Interviewer: What chemical problem does this site pose?

Designer: The target, an anti-sigma regulatory factor (a Ser/Thr protein kinase) from Streptosporangium, presents a strand beside a short helix. A binder has to satisfy exposed backbone polar groups while covering aromatic side chains. All structures and binding outcomes here are computational predictions, with nothing measured.

Interviewer: The target sequence is MYEQSLPGAPASIRGAQEWIRSVASAHHPSLTKDAGEVIGELMAIAIRRTPKDGTIHLKATTSDEGLKVEIQDPGQAFEPTGTEWAQVSTLVWSARSSGNAGGHLTEVEIRAQQATPA

The starting minibinder is MEIEFEFTPNSIYISVRSRDREAKRLASELLAEVLANRKRIVNVRFEFDFDGLSESFRREIEEIYERYLRERQ

Predicted complex (target, then binder):
């Protein structure tokens, strides 16, 4: 399990991408590009709803099948449009997301092998 | 506005806990976009607050999925 915390600011997108690429390259090198793209989109969504001084929490779990990525933000109750999820939905095996006035938790799974295109 | 969702290779689940029409529009857009990118969906579940929420919205969602079934290969 790998954990990272970043400010809810646009500059954190690159930091999140560098972080997940380091994790992916160590465990599933073939997923490095996709993981970077996925976390970039998830960070952009989270940043839009996170107050300027808020913190976004990231977790990555590795397995033989791939990567599971969790992102948590303290943002106000505001959900992204379907367009923002379009790219993520093509890259991940599964996703789930829920939120309330206290924040949002999103979890996606990216699989290395035997992944079936959505 | 509270929307929960999950999608897997075979299923989509969306739950809407809001009477706001904007929340429902966003939920239907999410459904349409996920369906556009996944070809093996056999189970779509759409739950929403039934406190008077219109049957017409439920039928709209069902029509989106029925169209998907007719158009997929």
């Amino acid at each position: 399990m790998y954990e990272q915390s970043l400010p809810g600011a646009p500059a954190s997108i690159r930091g999140a991408q560098e972080w997940i690429r380091s994790v992916a390259s160590a465990h599933h090198p073939s997923l490095t590009k996709d993981a970077g793209e996925v976390i970039g989109e998830l960070m952009a969504i989270a940043i839009r709803r996170t107050p300027k001084d808020g913190t976004i929490h990231l977790k990555a779990t590795t397995s033989d099948e791939g990567l599971k990525v969790e992102i948590q933000d303290p943002g106000q109750a505001f959900e992204p449009t379907g367009t923002e999820w379009a790219q993520v939905s093509t890259l991940v095996w599964s996703a789930r997301s829920s939120g309330n006035a206290g924040g949002h938790l999103t979890e996606v799974e990216i699989r290395a092998q035997q992944a079936t295109p959505a | 506005m509270e929307i929960e969702f999950e999608f897997t290779p075979n299923s989509i689940y969306i739950s809407v806990r809001s009477r706001d029409r904007e929340a429902k529009r966003l939920a239907s857009e999410l459904l349409a976009e996920v369906l556009a990118n996944r070809k093996r969906i056999v189970n779509v579940r759409f739950e929403f607050d039934f406190d008077g929420l219109s049957e017409s919205f439920r039928r709209e969602i069902e029509e989106i999925y029925e169209r998907y079934l007719r158009e997929r290969q």

How do they meet?

Designer: The binder's first strand pairs with the target's, with backbone hydrogen bonds from Phe5 to Ser97 and Phe7 to Ala95. Its first helix lies against the target helix. Every residue we discuss from position 77 upward is the target's; lower numbers are the binder's. Each step is compared with the reference, the best design so far.

Interviewer: We begin with Glu29Leu/Asn37Arg, on the binder's first helix. Glu29 grazes target Thr81 and Gly82, while Asn37 hydrogen-bonds to Ser89 and touches Thr90. What happens?

Designer: Predicted binding is weaker, and the reference stands. The complex cannot be modelled reliably. Arginine may be too long to reproduce asparagine's hydrogen bond, though either replacement could be responsible.

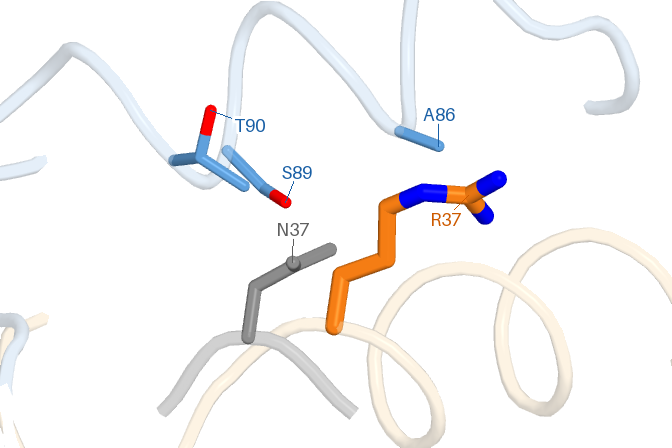
Asn37Arg near target Ala86, Ser89 and Thr90, with the old side chain gray, the new one orange and target residues blue. Dashes in these pictures mark polar contacts in a single prediction; the description keeps to bonds found in a majority of the models.

Interviewer: What about Glu62Arg, on the second helix, where glutamate has no consistent contact with the target?

Designer: It weakens predicted binding and is dropped. The binder's placement becomes uncertain, which contacts cannot explain. Reversing the charge might disturb the binder itself.

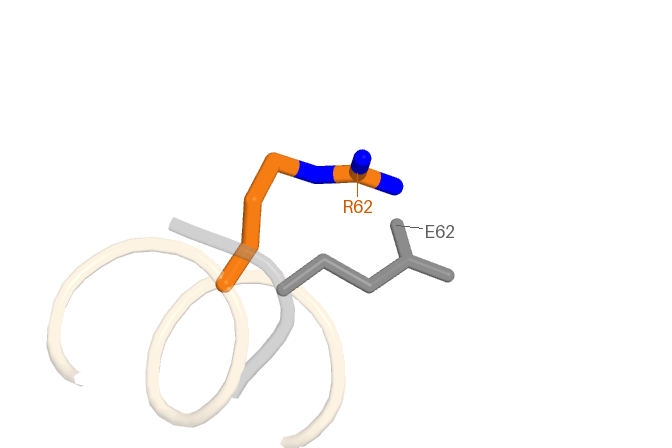
Glu62Arg, with no target residue close enough to draw.

Interviewer: Met1Ala shortens the first residue, which brushes target Ala77, Phe78 and Glu79. Does that matter?

Designer: Predicted binding is weaker, so methionine stays. Alanine only skims Phe78, and the Asn37 hydrogen bond to Ser89 disappears, suggesting a shift in how the binder sits.

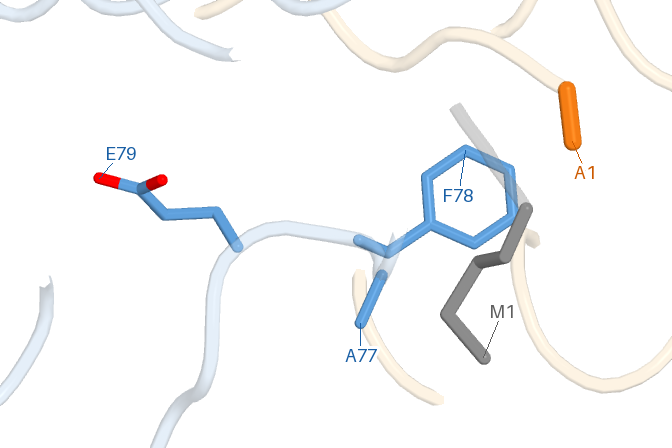
Met1Ala beside target Ala77, Phe78 and Glu79.

Interviewer: Glu22Arg/Glu33Thr removes two acids from the first helix. Glu22 has no lasting target contact, and Glu33 rests on Gly82. The result?

Designer: Stronger predicted binding makes this the reference. Thr33 touches both Gly82 and Ala86, and Asn37 gains a hydrogen bond to the Ala86 backbone, although Phe7 leaves Trp85. Compact threonine may fit better between the helices. Arg22 makes no regular contact, but its charge could contribute.

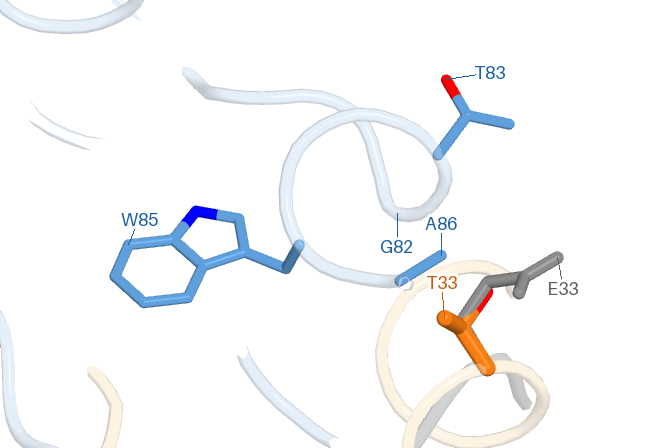
Glu33Thr with target Gly82, Thr83, Trp85 and Ala86.

Interviewer: Next is Glu2Met/Glu4Tyr, on the binder's strand. Glu2 touches target Ala77 and has a backbone hydrogen bond with Glu79; Glu4 meets Ser98.

Designer: Predicted binding is about the same, and neither is kept. Met2 merely grazes Gly99, while Tyr4 still meets Ser98. Glu29 gains a hydrogen bond to the Gly82 backbone as Asn37 loses its bond to Ala86, so gains and losses may cancel.

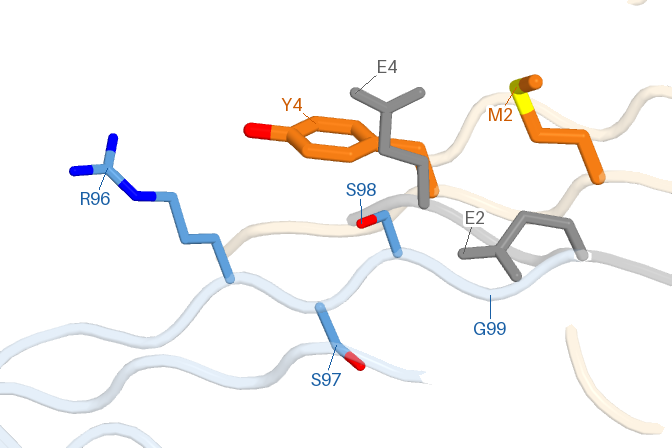
Glu2Met/Glu4Tyr near target Arg96, Ser97, Ser98 and Gly99, with the old binder laid onto the new pose.

Interviewer: And Met1Ser/Glu4Tyr? Here Met1 lies against target Glu79, and Glu4 against Ser98.

Designer: This pair strengthens predicted binding and becomes the reference. Tyr4 spans Arg96, Ser97 and Ser98, and Ile3 gains a backbone hydrogen bond with Gly99. Ser1, Ser18 and Asp20 all meet Phe78, while a few contacts go, including the Asn37 bond to Ala86. Longer strand pairing plausibly helps. Tyrosine brought no net gain alongside Met2, so I cannot credit it alone.

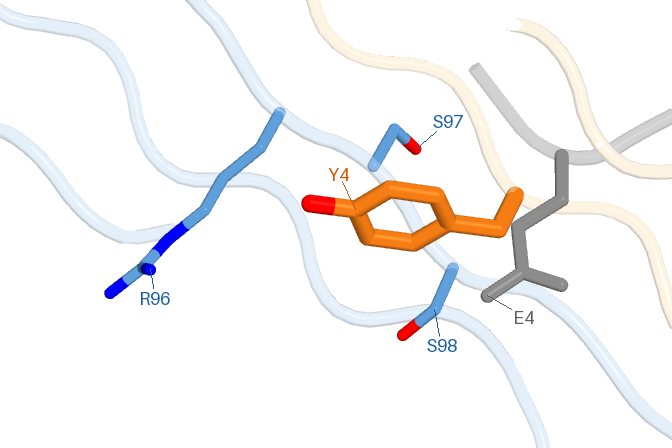
Glu4Tyr alongside target Arg96, Ser97 and Ser98.

Interviewer: In Glu2Gln/Arg40His, Glu2 starts against target Asn100. Arg40, in a loop, hydrogen-bonds to the Pro117 backbone and touches Ala118. How does that fare?

Designer: Predicted binding holds level, leaving the reference in place. Gln2 keeps the Asn100 contact, and His40 hydrogen-bonds to the Ala118 backbone. The target's tail seems to accept either polar partner.

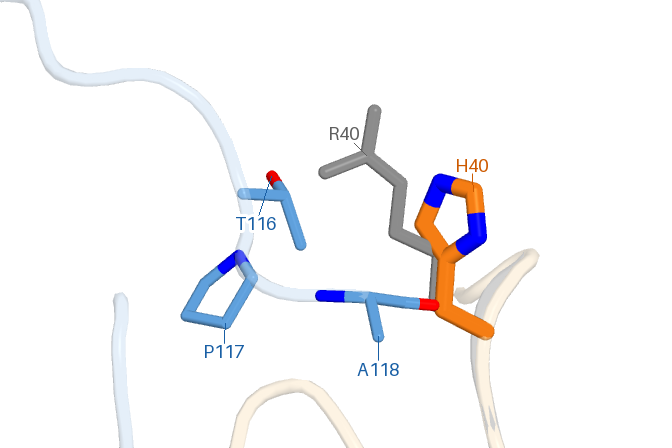
Arg40His near target Thr116, Pro117 and Ala118.

Interviewer: Pro9His/Leu30Ile alters two residues that touch tryptophans: loop residue Pro9 on target Trp93, and Leu30 on Trp85.

Designer: There is no real change in predicted binding, so we keep neither. Both new side chains retain those partners, though Asn37 loses its bond to Ser89. Isoleucine probably supplies much the same nonpolar surface as leucine.

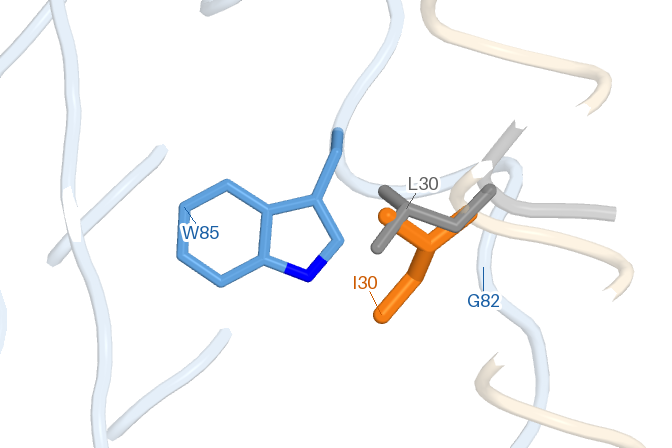
Leu30Ile with target Gly82 and Trp85.

Interviewer: Consider Glu2Gln/Arg38Phe. Glu2 touches target Asn100, and loop residue Arg38 hydrogen-bonds to the backbone of Ser89, Val92 and Trp93.

Designer: Predicted binding is far weaker, and the pair is rejected. No dependable arrangement emerges. Since Gln2 was tolerated earlier, suspicion falls on Phe38, whose ring cannot donate hydrogen bonds to backbone carbonyls as arginine can.

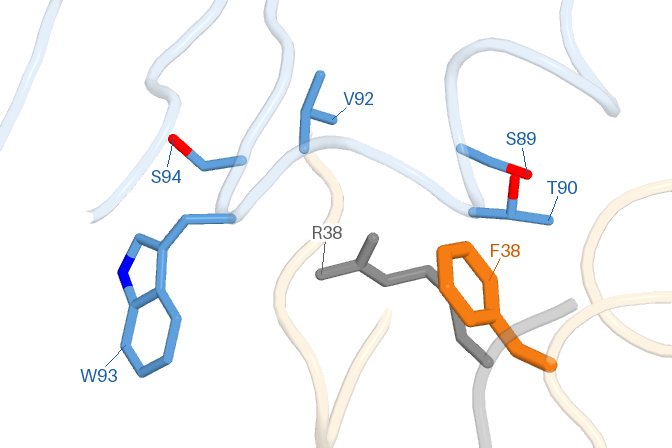
Arg38Phe beside target Ser89, Thr90, Val92, Trp93 and Ser94.

Interviewer: What of Val34Ala/Arg40Met? Val34, on the first helix, just reaches target Ser89, and Arg40 holds Pro117 and Ala118.

Designer: The reference stays, because predicted binding weakens sharply. Neither new residue keeps a stable contact, and Phe7, Ser18 and Thr33 each lose one. Valine may support the binder's own packing, and methionine lacks the hydrogen-bonding ability of arginine or histidine. The two effects cannot be separated.

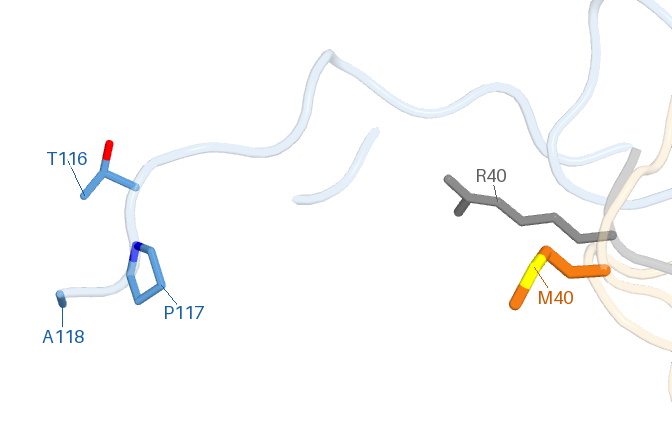
Arg40Met near target Thr116, Pro117 and Ala118.

Interviewer: Glu2Ala/Leu30Tyr shrinks the residue on target Asn100 and enlarges the one on Trp85. What follows?

Designer: Predicted binding is essentially unchanged, and so is the reference. Ala2 still touches Asn100 and adds a backbone hydrogen bond with Gly99. Tyr30 stays on Trp85, but Phe5 loses its packing against Trp85 and Ser97. The bigger ring may simply trade one contact for another.

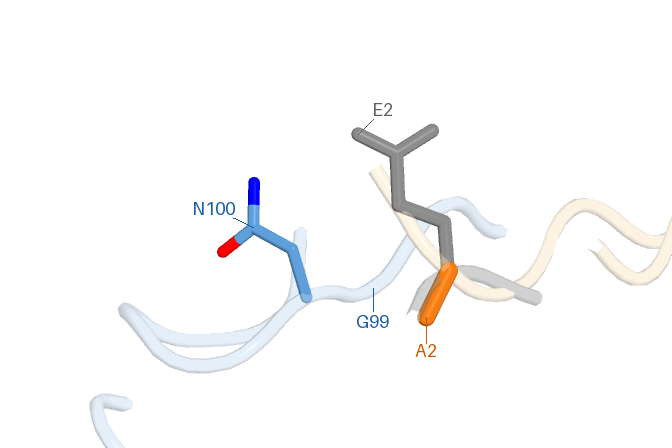
Glu2Ala beside target Gly99 and Asn100.

Interviewer: Then Leu30Ala/Val34Asn, where Leu30 covers target Trp85 and Val34 brushes Ser89?

Designer: Predicted binding is much weaker, and both are discarded. The model finds no trustworthy placement. Removing two neighbouring hydrophobic side chains probably undermines the helix face, although their shares are unknown.

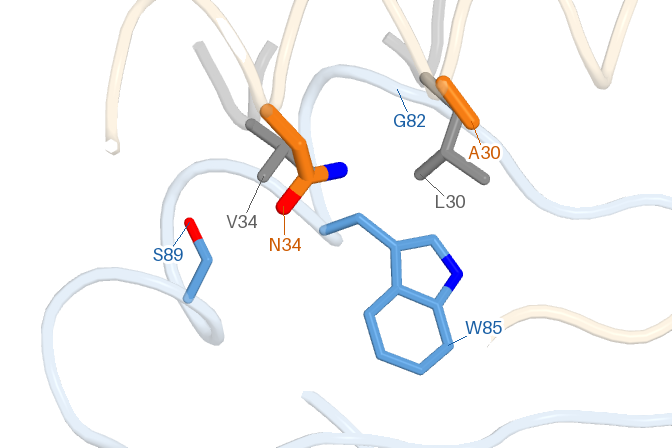
Leu30Ala/Val34Asn with target Gly82, Trp85 and Ser89.

Interviewer: Glu2Ala/Glu29Ser shortens two acids. Glu2 touches target Asn100; Glu29 rests on Gly82 and hydrogen-bonds to its backbone.

Designer: The predicted binding is comparable, so the reference remains. Ser29 preserves the hydrogen bond, Ala2 skims Gly99, and Asn37 loses its Ser89 bond. Neither acid appears essential.

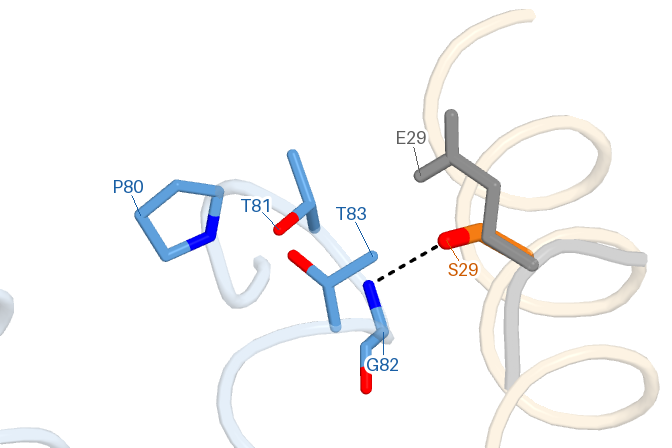
Glu29Ser near target Pro80, Thr81, Gly82 and Thr83.

Interviewer: Leu26Phe changes a first-helix residue that touches target Thr81. What does the prediction say?

Designer: Predicted binding is stronger, and Phe26 joins the reference. The ring reaches Glu79, Thr81, Gly82 and Trp85, and Asn37 regains its bond to the Ala86 backbone. This replacement comes alone, so it earns the credit. A broad aromatic face probably fills space that leucine leaves open.

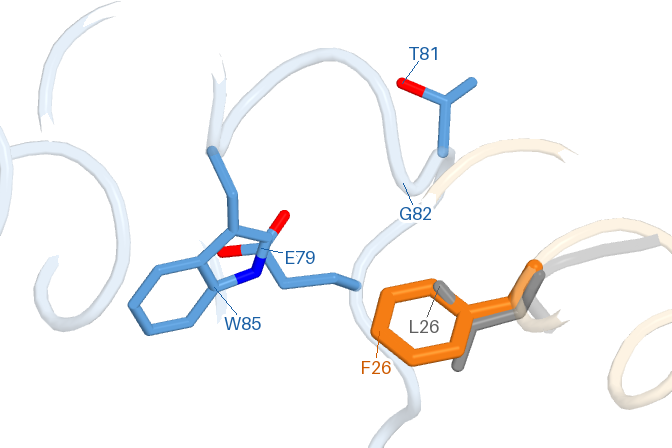
Leu26Phe against target Glu79, Thr81, Gly82 and Trp85.

Interviewer: How about Leu30Ala/Lys39Pro? Leu30 sits on target Trp85, while loop residue Lys39 has no persistent contact.

Designer: A large drop in predicted binding rules it out. Ala30 only grazes Gly82, and Pro39 finds no regular partner. Phe7 picks up Trp85, but Tyr4 and Phe5 lose packing against Ser97. Both Ala30 designs fare poorly, which suggests a need for bulk there, though proline could also distort the loop.

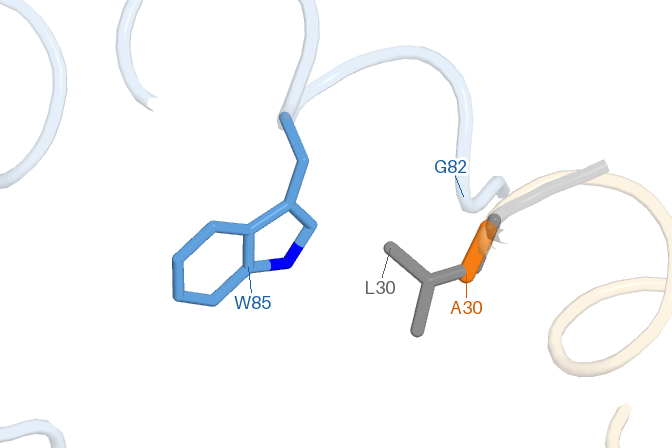
Leu30Ala with target Gly82 and Trp85.

Interviewer: Now Phe7Trp/Phe26Ser. Phe7 touches target Ser89, Val92 and Ala95, with a backbone bond to Ala95. Phe26 lies across Glu79, Thr81, Gly82 and Trp85.

Designer: Predicted binding comes out weaker, and both phenylalanines stay. Trp7 keeps the old contacts and adds Trp85, Val88 and Ser94, whereas Ser26 only skims Glu79 through Gly82. Losing the ring at 26 probably outweighs whatever tryptophan offers.

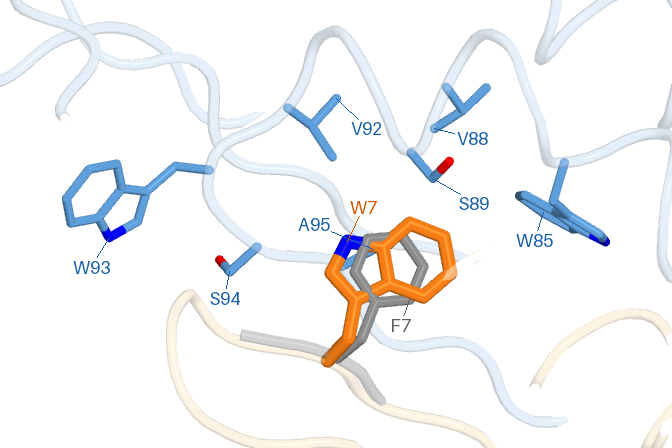
Phe7Trp among target Trp85, Val88, Ser89, Val92, Trp93, Ser94 and Ala95.

Interviewer: Phe26Ile/Arg38Lys keeps one position hydrophobic and the other positive. Phe26 covers that same patch beside target Trp85, and Arg38 bonds to the backbone of Ser89, Val92 and Trp93.

Designer: Predicted binding is far weaker, so neither is adopted. Ile26 meets Phe78 instead of the patch, and Lys38 bonds only to Val92. Shape seems to matter: isoleucine lacks a flat ring, and lysine lacks arginine's spread of hydrogen-bond donors. Either loss could dominate.

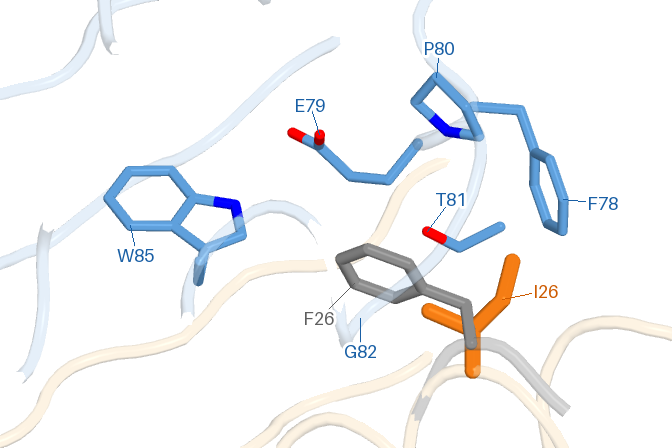
Phe26Ile near target Phe78, Glu79, Pro80, Thr81, Gly82 and Trp85.

Interviewer: Ile3Val/Glu29Asp trims a carbon from each. Ile3 touches target Phe78 and pairs with the Gly99 backbone; Glu29 touches and hydrogen-bonds to Gly82.

Designer: Predicted binding hardly moves, and the reference is retained. Val3 keeps both interactions. Asp29 loses the hydrogen bond but touches Gly82 and Thr83, suggesting that bond is dispensable.

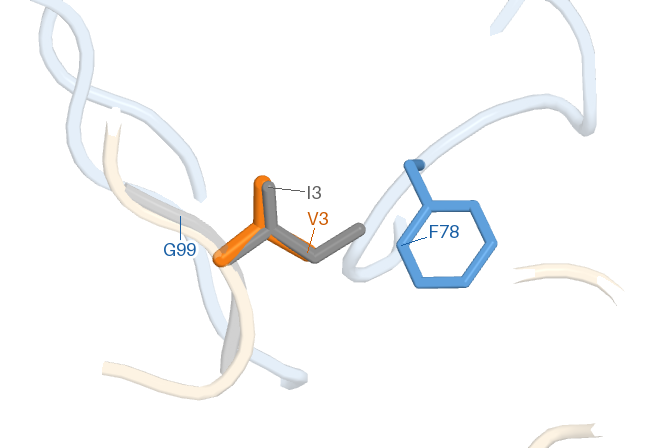
Ile3Val beside target Phe78 and Gly99.

Interviewer: Which design is best overall?

Designer: The one carrying Met1Ser/Glu4Tyr/Glu22Arg/Leu26Phe/Glu33Thr. Its predicted binding is far stronger than the starting design's, and its interface is modelled with confidence.

Its sequence is SEIYFEFTPNSIYISVRSRDRRAKRFASELLATVLANRKRIVNVRFEFDFDGLSESFRREIEEIYERYLRERQ

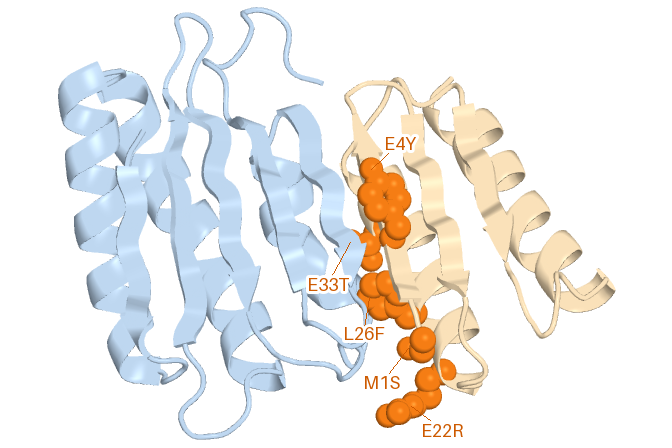
The whole final complex, with the target pale blue, the binder pale orange and side chains that differ from the start as orange spheres.

Interviewer: So what does this target want from a binder?

Designer: The predictions favor a strand whose backbone at Ile3, Phe5 and Phe7 pairs with target Gly99, Ser97 and Ala95, with Tyr4 lying alongside. On the helix, they favor an aromatic ring at 26 and a sizeable side chain at 30, such as leucine, isoleucine or tyrosine, both against target Trp85. Compact Thr33 and hydrogen-bonding Asn37 suit the target helix, and Arg38 appears to anchor the backbone just beyond it.

Positions 2, 3, 9 and 29 tolerate some variation, and 40 accepts histidine. Although most of the evidence comes from paired replacements, the predictions argue against shrinking 26 or 30, replacing Val34, or giving up Arg38, even for lysine.